Changes to a nanobody designed against thiol reductase thioredoxin

Target, thiol reductase thioredoxin: MRRVTIKNFWSYDSDECNIQIPIIKDLEEIFKGRVVFENINAEENKEEVERYGIKEFPTIIVECNGREKERFIGLTQELFLKKAIERALSECQ

Starting nanobody, numbered sequentially along the chain: QVQLQESGGGLVQPGGSLRLSCIASGRTSSITLMGWFRQVPGKERTFVSGIGLRRDKPYYVNSVKGRFTISRDRAKNTVYLQMNSLKPEDTAVYYCAAVELPEFLLYWGQGTQVTVSS

All structures here are predicted, and every statement about binding comes from computed assessments of their interfaces rather than from measurement.

1. Thr32Ser/Arg54Ser is much less likely to bind than the starting design, by the model. In the binder's CDR1, serine keeps threonine's hydrogen bond to target Asn18. In CDR2, Arg54 forms a salt bridge with target Asp13, whereas the short, neutral Ser54 makes no lasting contact. The lost charge pair is the likelier cause, though the changes are not tested separately. The starting design remains the baseline.

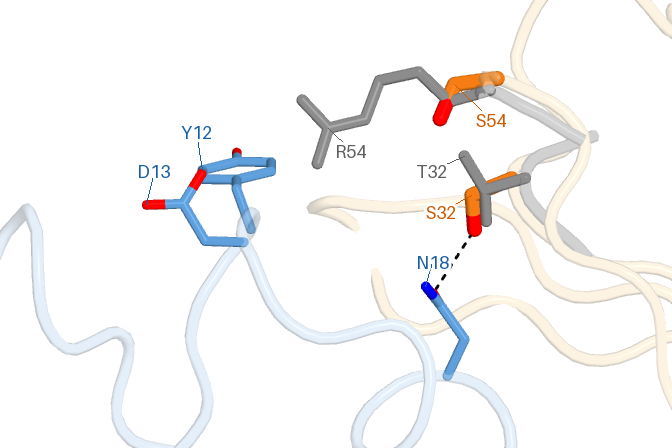
Thr32Ser/Arg54Ser near target Tyr12, Asp13 and Asn18, with old side chains in gray, new ones in orange and target residues in blue. Each close-up shows one of several predicted models, with close polar atoms joined by dashes; the text counts only contacts that most of the models share.

2. Tyr59Gln/Phe104Gln leaves the modelled likelihood of binding about level. In CDR2, Gln59 gives up tyrosine's contacts with target Asp15 and Glu16 but still lies against Ile19. In CDR3, Gln104 stays on target Trp10 and Ile21, losing the Asn39 contact and a backbone hydrogen bond to Lys25. The contacts do not explain why these losses cost so little. The baseline stands.

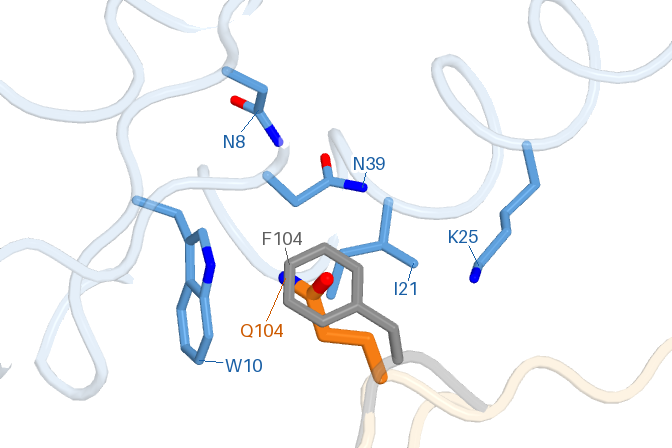
Phe104Gln with target Trp10, Ile21, Lys25 and Asn39.

3. Tyr59Gly makes binding far less likely in the model. The tyrosine hydrogen-bonds to target Asp15 and covers Glu16 and Ile19, while glycine only grazes Ile19 and Leu75. The whole binder shifts, and its Val99 and Leu101 leave target Asn18. Since glutamine is tolerated in mutant 2, this position seems to need a side chain against Ile19, though not necessarily a ring. The change is dropped.

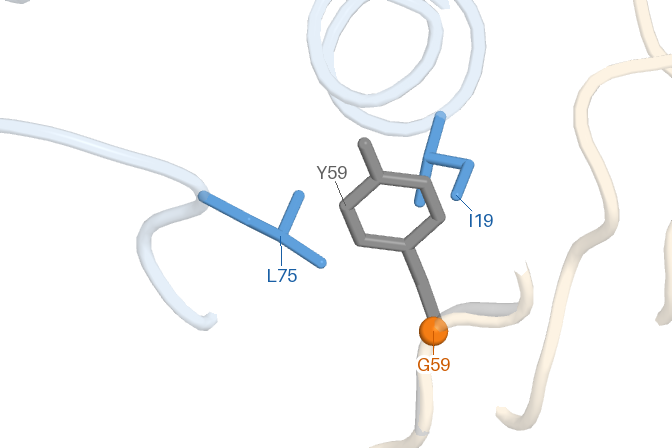
Tyr59Gly with target Ile19 and Leu75, the old binder laid onto the new pose.

4. For Arg54Tyr/Phe104Leu, the model puts the chance of binding well below the baseline's. Uncharged Tyr54 loses the salt bridge to target Asp13 and finds no other partner. Leu104 keeps phenylalanine's packing with target Trp10, Ile21 and Asn39, but not the backbone bond to Lys25. Removal of Arg54 is common to this mutant and mutant 1, which casts suspicion on it without isolating it. Neither change is kept.

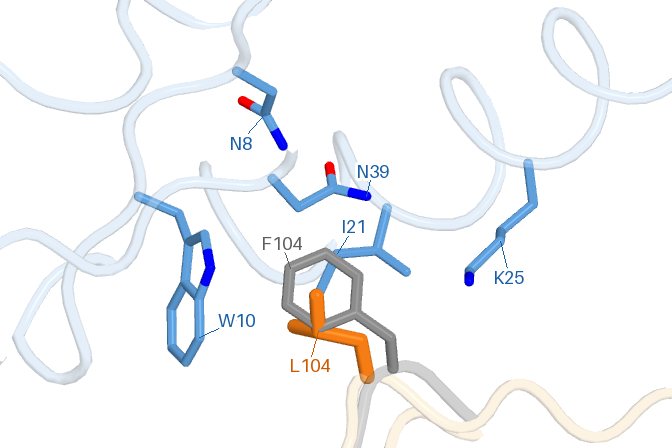
Phe104Leu among target Trp10, Ile21, Lys25 and Asn39.

5. Leu33Phe is more likely to bind, by the model. This CDR1 residue rests against Asn18 and Ile19 on a target helix both before and after, and the binder's Arg55 gains a salt bridge to target Asp13. The broader ring may cover the same patch more fully, although the added charge pair could also contribute. This mutant becomes the baseline.

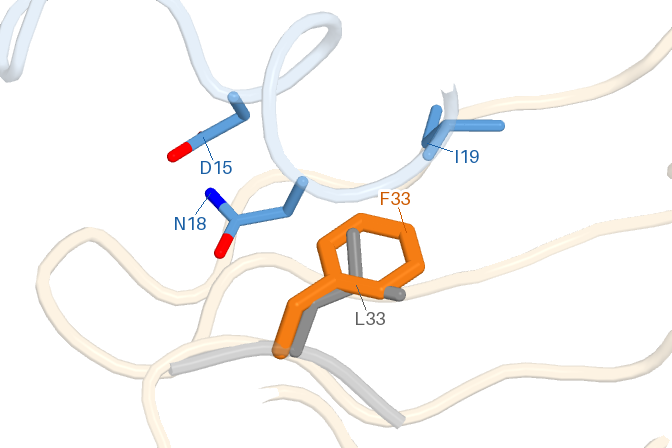
Leu33Phe beside target Asp15, Asn18 and Ile19.

6. With Leu101Thr, the predicted chance of binding falls. Leucine reaches from CDR3 to target Trp10, Cys17, Asn18 and Ile21, spanning a strand and a helix. The shorter, more polar threonine only brushes Asn18, and the binder's Phe104 loses its backbone bond to target Lys25. A largely hydrophobic patch is probably left poorly filled, so the baseline keeps Leu101.

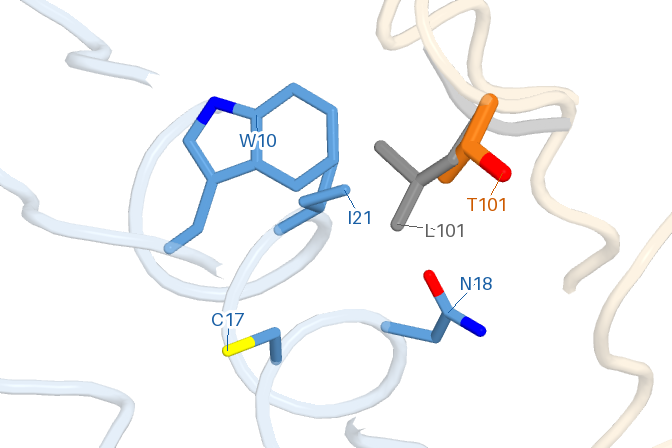
Leu101Thr with target Trp10, Cys17, Asn18 and Ile21.

7. Pro102Arg raises the modelled likelihood of binding. Proline in CDR3 contacts target Trp10 and Tyr12. Arginine keeps only Tyr12, but the binder's neighboring Leu101 now reaches that ring too, while Arg55 loses its bridge to target Asp13. Arg102 forms no salt bridge itself, so the benefit may come from its long side chain lying against the tyrosine, or from freeing the loop of proline's constraint. The change joins Phe33 in the baseline.

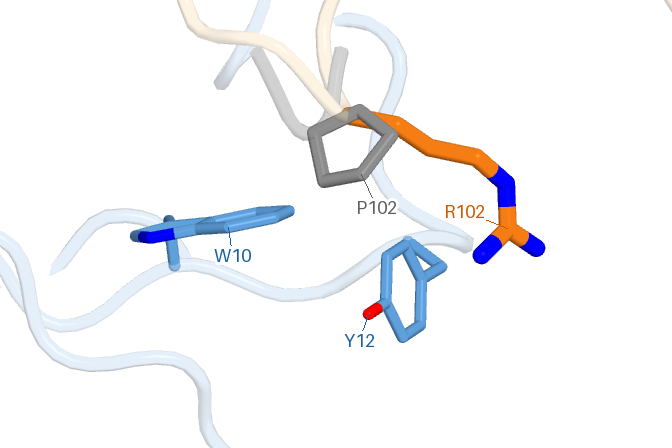
Pro102Arg next to target Trp10 and Tyr12.

8. The model rates Thr32Lys/Leu106Phe as less likely to bind. Lys32 loses threonine's hydrogen bond to target Asn18 and hardly meets that residue. In CDR3, Phe106 contacts target Pro22 and Lys25 as leucine does, but the nearby backbone bond from binder Phe104 to Lys25 disappears. Either larger side chain could be a poorer fit, and both are discarded.

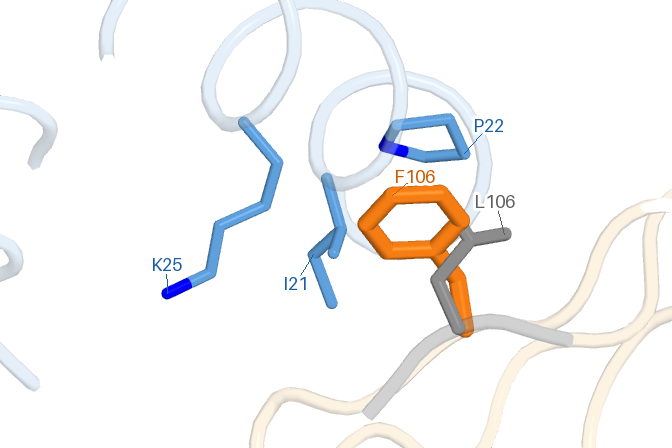
Leu106Phe with target Ile21, Pro22 and Lys25.

9. Arg55Lys is about as likely to bind as the baseline, according to the model. The CDR2 arginine pairs with target Asp15 and hydrogen-bonds to the backbone of Asp13, while lysine holds no persistent contact. These interactions apparently add little, or the retained positive charge is enough near the acidic residues. Arg55 stays.

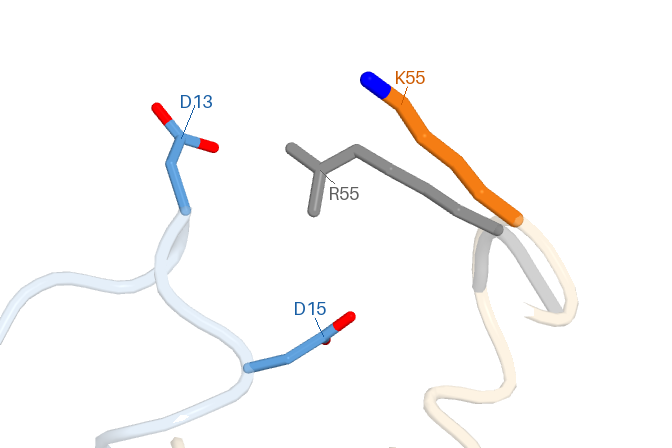
Arg55Lys near target Asp13 and Asp15.

10. Lys57Ala makes no real difference to the predicted chance of binding. Lysine and alanine alike only skim target Asp15, so this CDR2 position appears to have little interaction to lose. The baseline is unchanged.

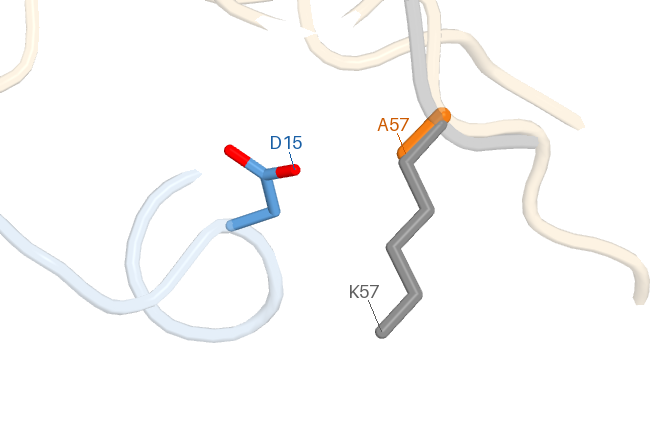
Lys57Ala beside target Asp15.

11. Gly52Asp is, by the model, less likely to bind. Glycine in CDR2 sits just within reach of target Asp15, and the change puts another carboxylate close to it. The binder's Arg54 also loses its salt bridge to target Asp13. Repulsion is a plausible cause, as is disturbing the loop with a side chain where it had none. Gly52 is retained.

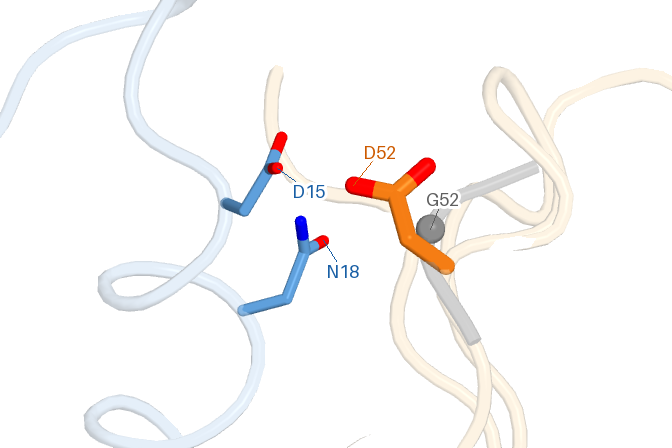
Gly52Asp with target Asp15 and Asn18.

12. Val99Asp lowers the modelled chance of binding. The CDR3 valine lies against target Asn18, Ile21 and Pro22. Aspartate gains a hydrogen bond to Asn18 and stays near Ile21, but loses Pro22. The new bond probably cannot repay the cost of taking a charge out of water and placing it on a partly nonpolar surface. The baseline keeps valine.

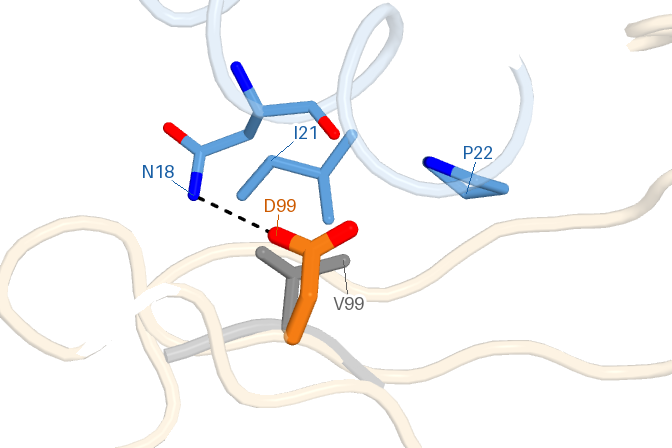
Val99Asp against target Asn18, Ile21 and Pro22.

13. Gly52Arg/Arg102Ile comes out of the model as much less likely to bind. Unlike glycine, Arg52 makes a salt bridge with target Asp15, as does the binder's Lys57 now, and Ile102 keeps arginine's contact with target Tyr12. These contacts do not account for the drop. Position 52 may lack room for a side chain of either charge, or the loss of Arg102 may be responsible. Neither change is carried forward.

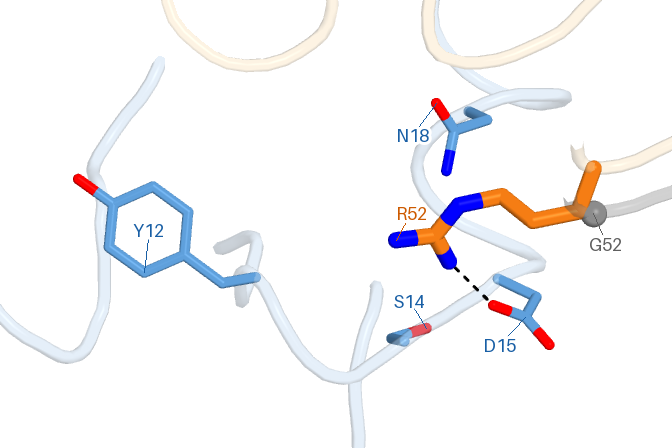
Gly52Arg near target Tyr12, Ser14, Asp15 and Asn18.

14. Under Leu105Ile, the predicted likelihood of binding holds steady. Leucine has only a glancing contact with target Lys25, and isoleucine has no consistent one. This CDR3 position seems peripheral to the interface, and the baseline stays as it is.

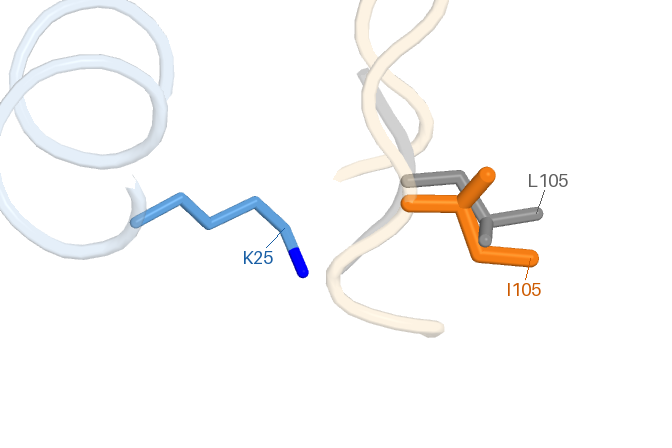
Leu105Ile near target Lys25.

15. Thr32Pro is less likely to bind in the model's estimate. Proline has neither a hydroxyl nor a backbone NH, and the hydrogen bond to target Asn18 gives way to faint contact with Asp15 and Asn18. The binder's Leu101 also leaves target Tyr12. This single change suggests that the bond is useful, although proline may also distort CDR1. Thr32 remains.

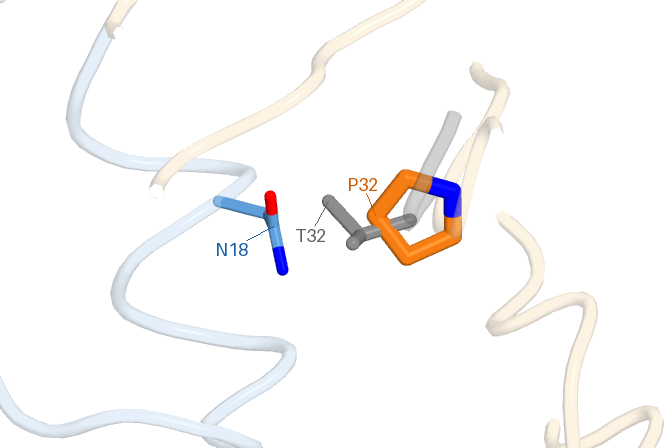
Thr32Pro beside target Asn18.

16. Phe104Leu/Leu106Val improves the chance of binding, by the model. Leu104 preserves the packing with target Trp10, Ile21 and Asn39, and this time the backbone bond to Lys25 as well. Val106 stays on target Pro22 and trades Lys25 for Ile21. In the binder's framework, Phe37 gains contact with target Ile23, and Glu44 with Leu79 and Lys82. The smaller pair may let the binder settle closer, but neither change can be credited alone. Both enter the baseline, and Leu104's presence here adds to the suspicion that losing Arg54 hurt mutant 4.

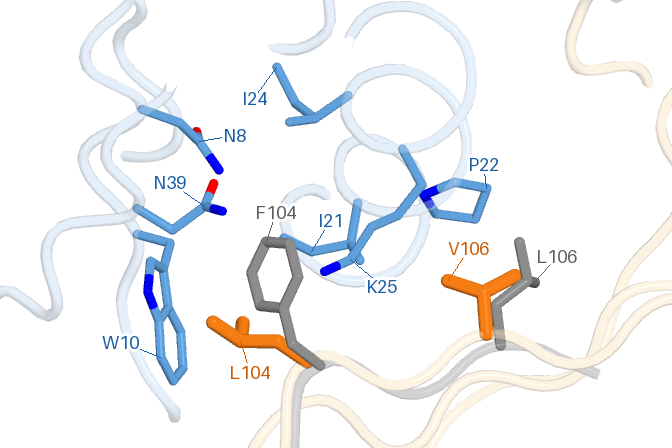
Phe104Leu/Leu106Val with target Trp10, Ile21, Pro22, Lys25 and Asn39.

17. The model finds Tyr59Asn/Leu104Val roughly as likely to bind as the baseline. Asn59 reproduces tyrosine's hydrogen bond to target Asp15 and its contact with Ile19, and Val104 keeps leucine's partners. Binder Val99 and Leu101 gain contact with target Ile21, while Val106 loses it and Phe47 loses its backbone bond to target Gln77. Both changed positions seem able to do their work with smaller side chains. The baseline is not replaced.

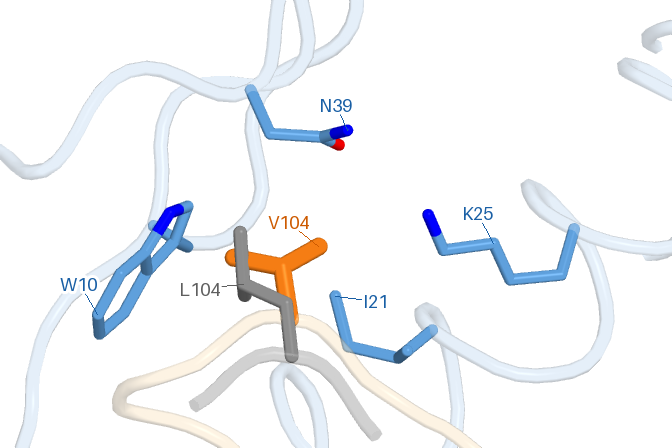
Leu104Val with target Trp10, Ile21, Lys25 and Asn39.

The best design overall is mutant 16, which carries Leu33Phe/Pro102Arg/Phe104Leu/Leu106Val. By the model it is far more likely to bind than the starting nanobody, and its interface is predicted with confidence.

Final sequence: QVQLQESGGGLVQPGGSLRLSCIASGRTSSITFMGWFRQVPGKERTFVSGIGLRRDKPYYVNSVKGRFTISRDRAKNTVYLQMNSLKPEDTAVYYCAAVELRELLVYWGQGTQVTVSS

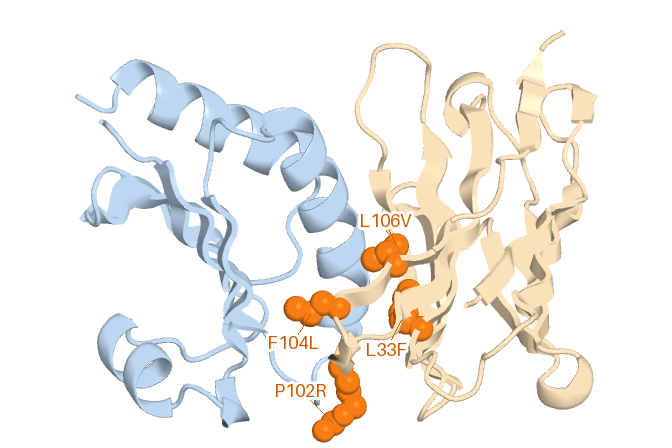
The whole final complex, with the target in pale blue, the binder in pale orange and the side chains that differ from the start as orange spheres.

The predictions favor a binder that covers the target's Trp10, Ile19, Ile21 and Pro22 with nonpolar side chains. On the binder, that means phenylalanine at 33, valine at 99, a hydrophobic residue with leucine's reach at 101, and the modestly sized pair Leu104 and Val106, though 104 accepts several side chains. Arginine is preferred to proline at 102, beside target Tyr12. Framework Phe37, Phe47 and Trp108 extend the nonpolar contact, and Glu44 and Arg45 pair with target Lys82 and Asp26, but none of these was varied.

On the polar side, the predictions favor Thr32 hydrogen-bonding to target Asn18 and probably Arg54 pairing with Asp13, though Arg54 was only replaced alongside other changes. Binder position 59 needs a side chain that reaches target Ile19, with tyrosine, glutamine and asparagine all appearing adequate, and 52 is best left as glycine. Positions 55, 57 and 105 tolerate the changes tried. The things to avoid are aspartate at 52 or 99, a short polar residue at 101, proline at 32 and glycine at 59. An added hydrogen bond or salt bridge does not by itself make predicted binding more likely.